Editing a nanobody against a Chloroflexota NUDIX protein

The target was a NUDIX domain-containing protein from Chloroflexota, and the sequence used may be just one domain of it. The site lay across one face of a helix and a neighbouring loop rich in acidic residues. Nothing here rests on measured binding; every structure and every outcome was predicted.

Target sequence: MAGKRDFGMGQIVEAVSAGAIILREVEGKLKIALAQHQKSPDDWALPKGHVEPGETIEQTARREVYEETGLSNIQLIKYLGLVTRQSVRDTGVIQLKKIHYYLAYSPIGHSEELPTDAKFKGVAWFTPEEILALVPHKEDLTFLKEQLEPLFS

Starting nanobody (VHH): QVQLVESGGGLVQAGGSLRLSCTASGYPFSKLPMAWYRQAPGKERELVAAINKNGRTLYADSVKGRFTISRDNTKNTVSLQMDSLKPEDTAVYYCNAKVWDRERYQPLEFWGQGTQVTVSS

In silico complex, binder last:
């Protein structure tokens, strides 16, 4: 049996997640949804979470959006792509996180916008300029600029 | 199968108060996010207030400070306390619940029959 491959005490742990970049037209401007974390009032993120057994990437995205923002019946427009992040722990373990994102639309007044996931307390809508200051991960910002360039020029 | 029954509607003078109640059955109530919507004649149904399973609430701007949504998990009820009522609050008020449908990967909605609230000048 091939044991764990140990490249000097390291191993690789993968996590696959899916989420969405959700657009809404507010007073003639396109805005993007961010979910607000419970623990910190300034801790905003694109809605996403882990793929569960038996789910497709699309099913995961719909479920995680609903759980983290309360947005229901979002209109998926297209698959945008994959963001990859990695880190190395003190133990030598490599954490590889793969996040699939869809582009979606959610009209005003269609949903309660109240998360069902206890880790989140709300959702808010931000202009592309505001997103640049609020989204914490550089990889996500690069992805947003690449995939939605007209909104960020 | 979720069943929702509203009560507490009626006629009230402007400035007055009413308390709506909705009893839910057919699903574990402590897991249900609950909401109140309303529909006035000739208008679209609109969200009034929502409360999630953790007790967090959201209100339409038009009712903030005047209406209070609450839940009682021991009685399987959600309530809407409506204070400082105005004629523009006149509508049929509907209780709503959503249950995640694992087969369709979207919420399945359930609605009560509605209760009339009429606010006179």
């Amino acid at each position: 049996m091939a044991g764990k491959r140990d490249f000097g005490m390291g191993q690789i742990v993968e996590a696959v997640s899916a989420g969405a970049i959700i657009l809404r037209e507010v007073e003639g401007k396109l805005k993007i949804a961010l979910a607000q974390h419970q623990k910190s009032p300034d801790d905003w993120a694109l809605p996403k979470g882990h793929v569960e057994p038996g789910e497709t990437i699309e099913q995961t995205a719909r479920r995680e959006v609903y759980e983290e923002t309360g947005l229901s019946n979002i209109q998926l427009i297209k698959y945008l792509g994959l963001v990859t992040r990695q880190s190395v722990r003190d133990t030598g373990v490599i954490q590889l996180k793969k996040i699939h994102y869809y582009l979606a639309y959610s009209p005003i007044g269609h949903s309660e916008e109240l998360p069902t996931d206890a880790k989140f307390k709300g959702v808010a809508w931000f202009t592309p300029e505001e997103i640049l200051a609020l989204v914490p991960h550089k990889e996500d910002l690069t992805f947003l600029k690449e995939q939605l360039e007209p909104l960020f020029s | 199968q979720v069943q929702l029954v509203e009560s507490g509607g009626g006629l009230v003078q402007a400035g007055g108060s009413l308390r709506l109640s909705c009893t839910a059955s057919g699903y574990p109530f402590s897991k249900l996010p609950m909401a109140w919507y309303r529909q006035a004649p000739g208008k679209e149904r609109e969200l009034v207030a929502a409360i999630n399973k953790n007790g967090r609430t959201l209100y339409a701007d038009s009712v903030k400070g005047r209406f209070t949504i609450s839940r009682d998990n021991t009685k399987n009820t959600v309530s809407l306390q409506m204070d400082s009522l105005k004629p523009e609050d006149t509508a049929v008020y509907y209780c709503n619940a959503k249950v995640w449908d694992r087969e369709r990967y979207q919420p399945l909605e359930f609605w009560g029959q509605g209760t009339q609230v009429t606010v006179s000048s």

Numbering runs sequentially along each chain and follows no antibody scheme. In the starting model, the binder's CDR3 lay along the target helix, with W100 against R62, R63 and Y66. Binder Y37, L47, A50 and K98 surrounded the target's E112, and CDR2 followed the target loop from L114 to K121. Each round tested an edit against the working design, the best sequence up to that point.

Round 1 swapped in N52I, which left a weaker predicted binder. In CDR2, N52 had rested against the target's L114 and hydrogen-bonded to the backbone of P115. The variant could not be placed reliably, so its contacts were unknown, but an isoleucine side chain cannot make such a bond. The starting sequence remained the working design.

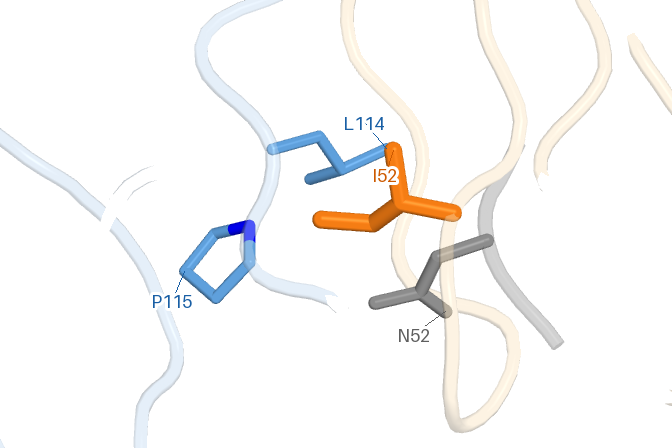
N52I laid onto the earlier design's pose near target L114 and P115, with the old side chain gray, the new one orange and target residues blue. Here and below, any dashes link polar atoms that lie close in one sampled model; the discussion ignores those that don't recur across predictions.

Upon P33D, in round 2, the complex was predicted to form far more readily. The CDR1 proline had leaned on the target's T116, whereas the aspartate hydrogen-bonded to Y66 on the helix. Elsewhere, binder Y37 settled against E112 and gained a hydrogen bond to the H110 backbone, while binder N54 gained one to the T116 backbone. A carboxylate is a good partner for a tyrosine hydroxyl, and I read the gain as that new anchor plus a better seating of the loop. P33D was carried forward.

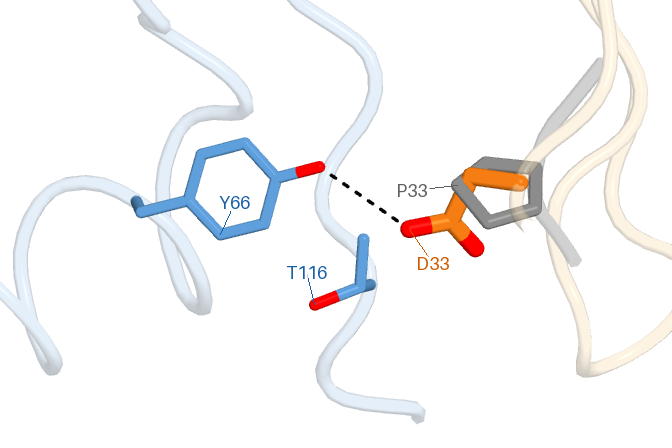
P33D with target Y66 and T116.

Round 3 tried N52D, and the predicted consequence was a large loss of binding. No dependable pose emerged to show what replaced the bond from N52 to the target's P115 backbone. Aspartate has nearly the shape of asparagine, but it cannot donate a hydrogen bond to a carbonyl, and it brings negative charge to an acidic loop. Either could have been to blame, and the edit was dropped.

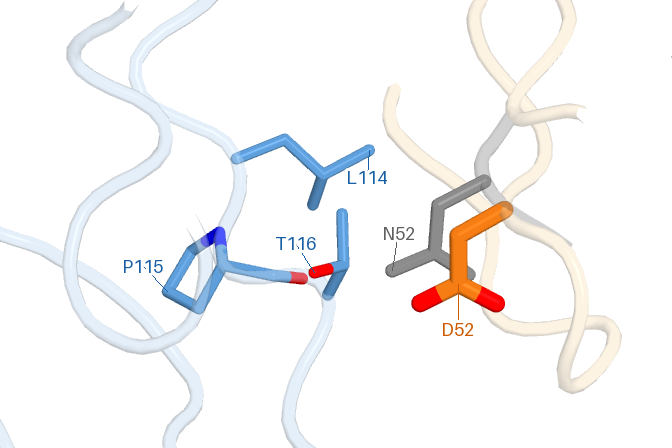
N52D with target L114, P115 and T116.

When A35G went into the binder in round 4, predicted affinity fell. The methyl group of this CDR1 alanine had sat against the target's E112, which glycine only grazed. Removing it probably left a small gap beside the glutamate, and glycine may also have loosened the backbone. Alanine stayed.

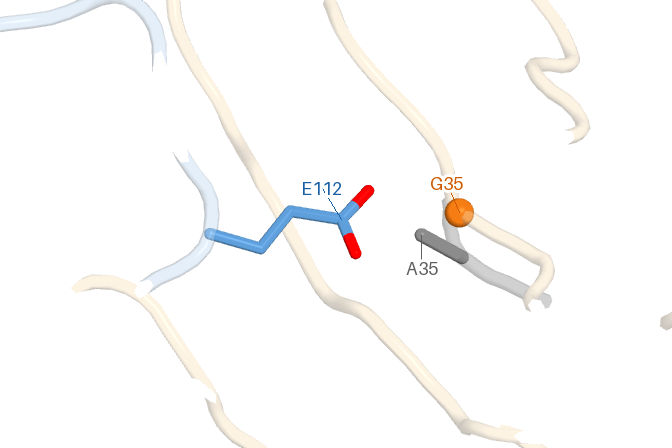
A35G with target E112.

W100T, in round 5, was expected to lower affinity sharply. The CDR3 tryptophan had covered the target's R62, R63 and Y66, and with threonine the model found no convincing way to dock. An indole offers a broad, flat surface to arginine side chains and aromatic rings, which a short threonine presumably could not replace. W100 was kept.

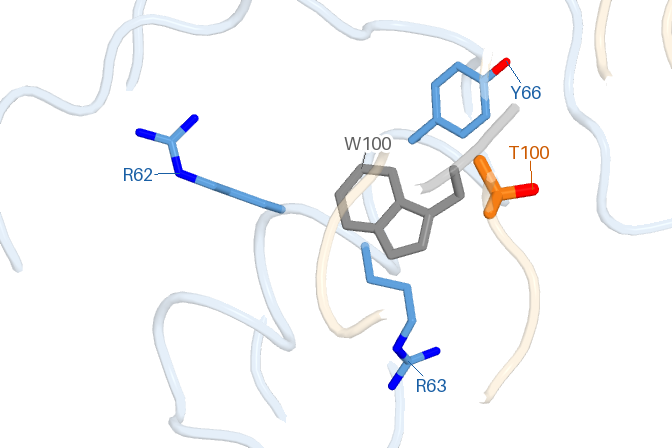
W100T with target R62, R63 and Y66.

Round 6 brought T57Y, best thought of as neutral for predicted binding. Old and new side chains at this CDR2 position both merely brushed the target's L114, so the ring found little to do. Binder Y37 lost its hydrogen bond to the H110 backbone at no evident cost, suggesting that this bond was dispensable. The working design did not change.

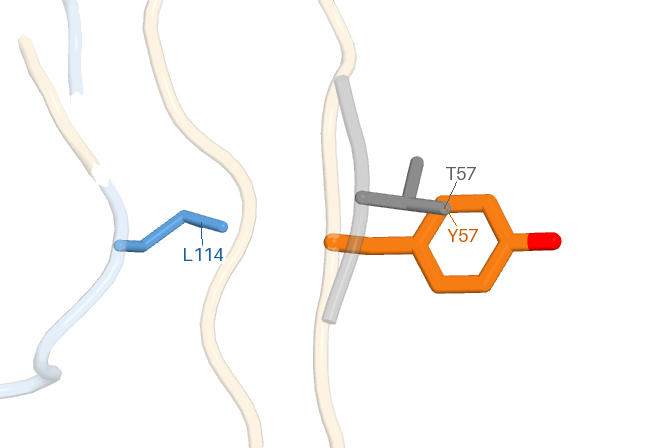
T57Y with target L114.

Swapping in A50V in round 7 gave a weaker binder in the prediction. The CDR2 alanine had touched the target's E112, and valine reached both E112 and L114. However, binder A35 lost contact with E112, and the bond from Y37 to H110 went too. The branched side chain probably crowded the glutamate out of its snug position, outweighing the added contact. The edit was set aside.

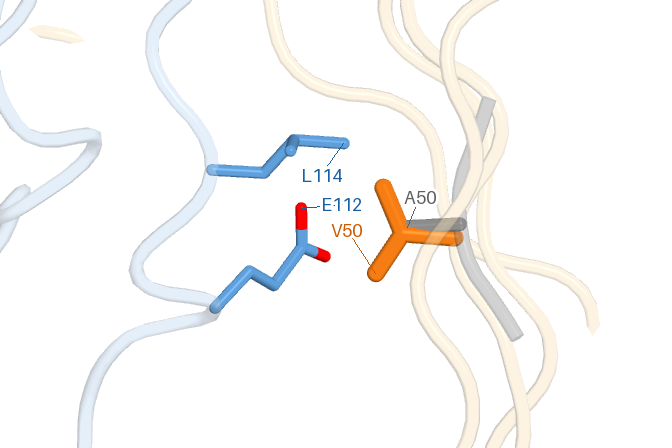
A50V with target E112 and L114.

With K53S, in round 8, the modelled complex formed about as readily as before. The CDR2 lysine had been at the very edge of the target's T116, and serine made no lasting contact. Further off, binder R102 gained a salt bridge to E67 while Y37 lost its bond to H110. Position 53 seemed to contribute little, and the edit was not kept.

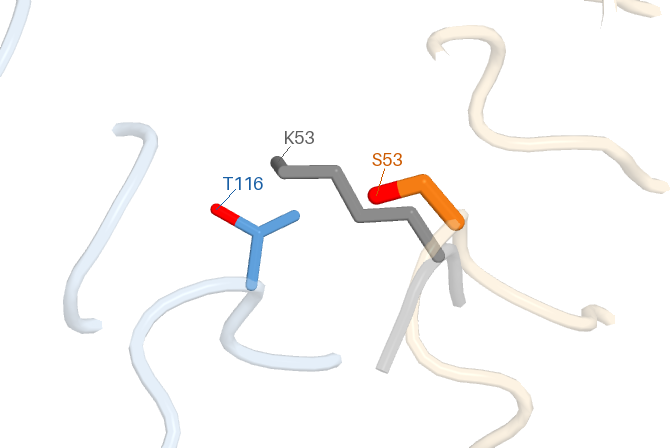
K53S with target T116.

Round 9 tested I51R, which made no real difference to predicted binding. Neither residue at this CDR2 position kept in touch with the target, so the added charge had no partner there. Binder Y37 came to rest on H110, and binder R56 gained contact with L114 while losing a hydrogen bond to the K121 backbone. These shifts brought no net benefit, and isoleucine stayed.

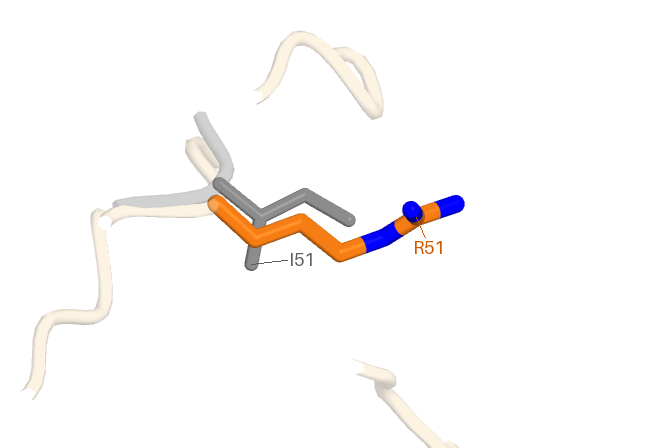
I51R, with no target residue close enough to be drawn.

When round 10 put A35M into the binder, computed affinity dropped. Methionine still touched the target's E112, as alanine had, but binder Y37 no longer lay against that glutamate or bonded to H110. Binder R56 also traded its backbone partner K121 for A118. Taken with A35G, this suggested a space that a methyl group filled well and a longer chain overfilled. The edit was rejected.

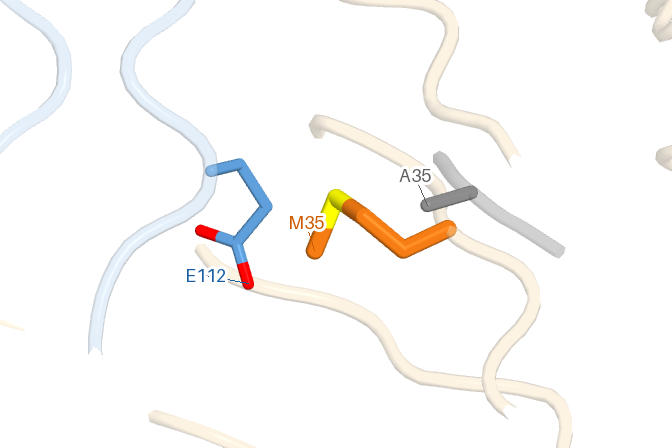
A35M with target E112.

N52I came up again in round 11, now alongside D33, and was expected to reduce affinity greatly. This time there was a pose to inspect. Isoleucine lay against the target's L114 and T116, but the hydrogen bond to the P115 backbone was gone, as were those from binder Y37 to H110 and binder R56 to K121. Hydrophobic contact apparently could not pay for leaving that backbone unpartnered. N52 was retained.

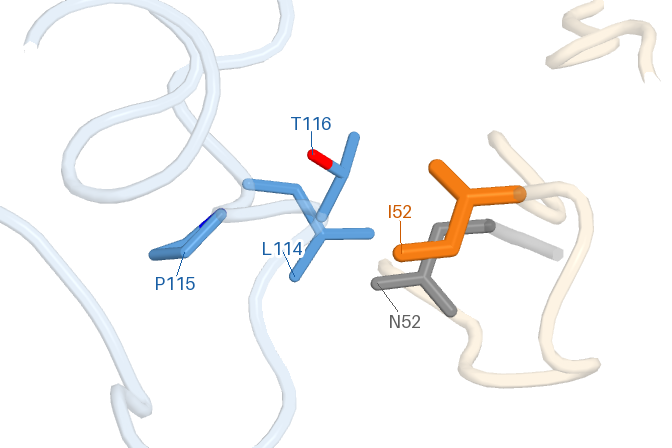
N52I with target L114, P115 and T116.

Round 12 introduced P107V, a predicted upgrade to binding. In CDR3, valine met the same target residues as proline had, Y66 and S72. Binder W100 lost contact with Y66, and binder R56 lost its bond to the K121 backbone, so the contacts did not explain the gain. Releasing the proline's constraint may have let CDR3 sit more comfortably, but that is a guess. P107V joined P33D in the working design.

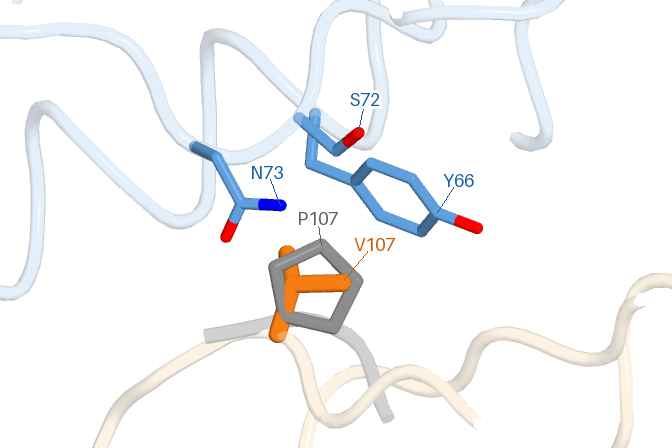
P107V with target Y66, S72 and N73.

Swapping in N52Y in round 13 left a much weaker predicted binder. Tyrosine touched the target's E112, L114 and T116 and hydrogen-bonded to E112, but gave up asparagine's bond to the P115 backbone. Binder L58 moved onto E112, while binder A50 lost it. The ring seemed to intrude on the glutamate's surroundings and, like isoleucine and aspartate, could not stand in for a small amide. It was discarded.

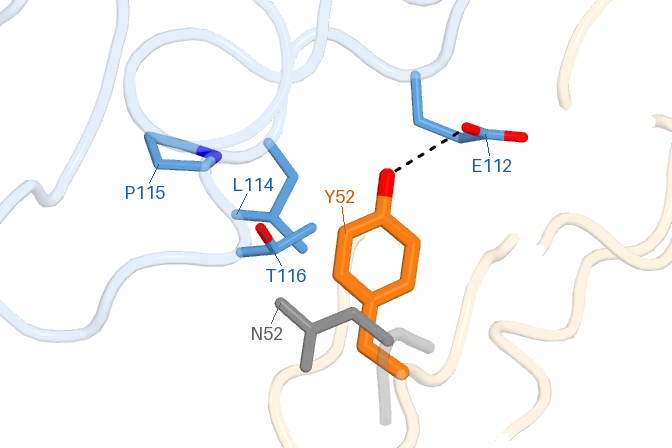
N52Y with target E112, L114, P115 and T116.

Upon T57V, in round 14, the complex was predicted to form about as readily as before. Valine, like threonine, only skimmed the target's L114, and nothing else shifted. With tyrosine also tolerated, this position looked too peripheral for size or polarity to matter much. Threonine stayed.

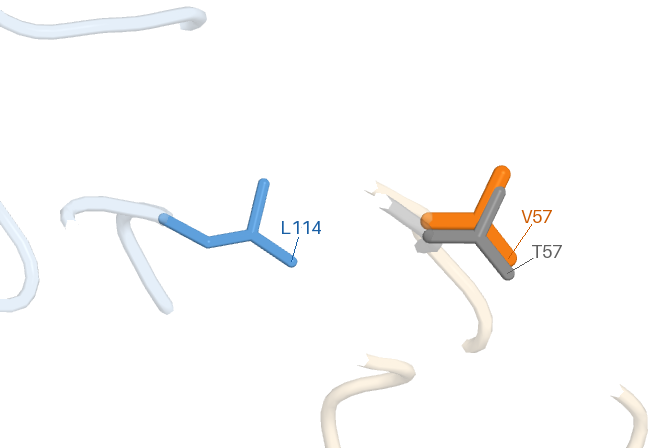
T57V with target L114.

Round 15 made the edit Y105K, and the result was a gain in predicted binding. The CDR3 tyrosine had lain over the target's G54, E55 and Q59 and hydrogen-bonded to the G54 backbone. Lysine covered the same residues without that bond, while binder W100 gained contact with Q59 and binder R56 recovered its bond to K121. A flexible, positive side chain plausibly suited the acidic neighbourhood of E55, although no salt bridge from it appeared. Y105K was carried forward.

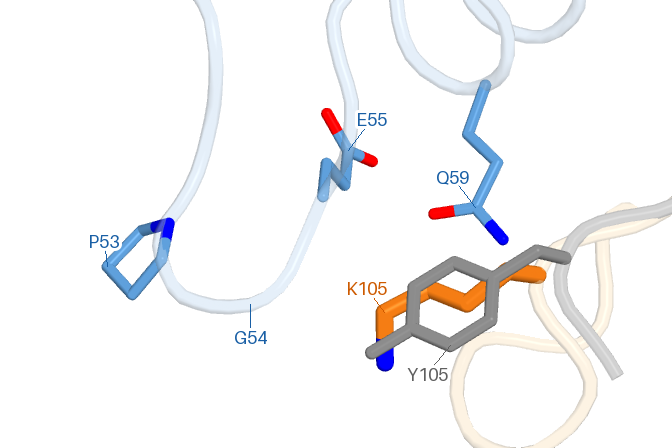
Y105K with target P53, G54, E55 and Q59.

The best design overall was therefore P33D/P107V/Y105K. It had a confidently modelled interface and was predicted to bind far better than the starting nanobody.

Final sequence: QVQLVESGGGLVQAGGSLRLSCTASGYPFSKLDMAWYRQAPGKERELVAAINKNGRTLYADSVKGRFTISRDNTKNTVSLQMDSLKPEDTAVYYCNAKVWDRERKQVLEFWGQGTQVTVSS

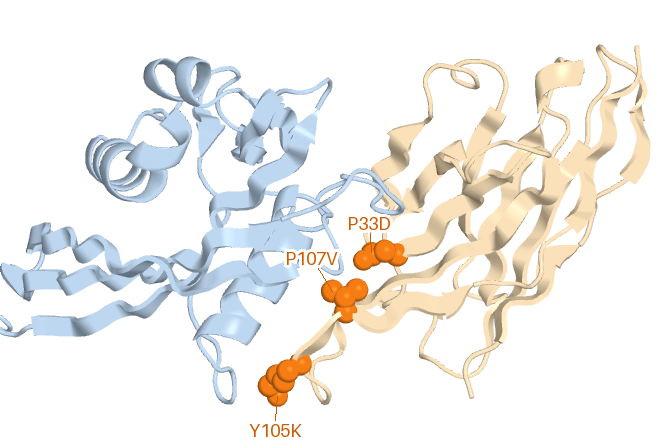
The whole final complex, with the target pale blue, the binder pale orange and the side chains that differ from the start as orange spheres.

The predictions favored a binder that held both the helix and the acidic loop. On the helix, that meant aspartate at binder position 33 to hydrogen-bond with the target's Y66, and the broad ring of W100 over Q59, R62 and R63. Valine was preferred to proline at 107, beside Y66, and lysine to tyrosine at 105, beside E55. On the loop, the target's E112 was best served by alanines at binder positions 35 and 50, with a hydrogen bond from Y37 and a salt bridge from K98, though those last two residues were never varied. The loop backbone called for hydrogen-bonding side chains, above all asparagine at 52 facing P115, supported in the model by N54 and R56.

The changes to avoid, by these predictions, were replacing N52 with a hydrophobic, acidic or aromatic residue, shrinking W100, adding bulk at 35 or 50, and removing the methyl group at 35. Binder positions 51, 53 and 57 tolerated the edits tried but offered no expected gain.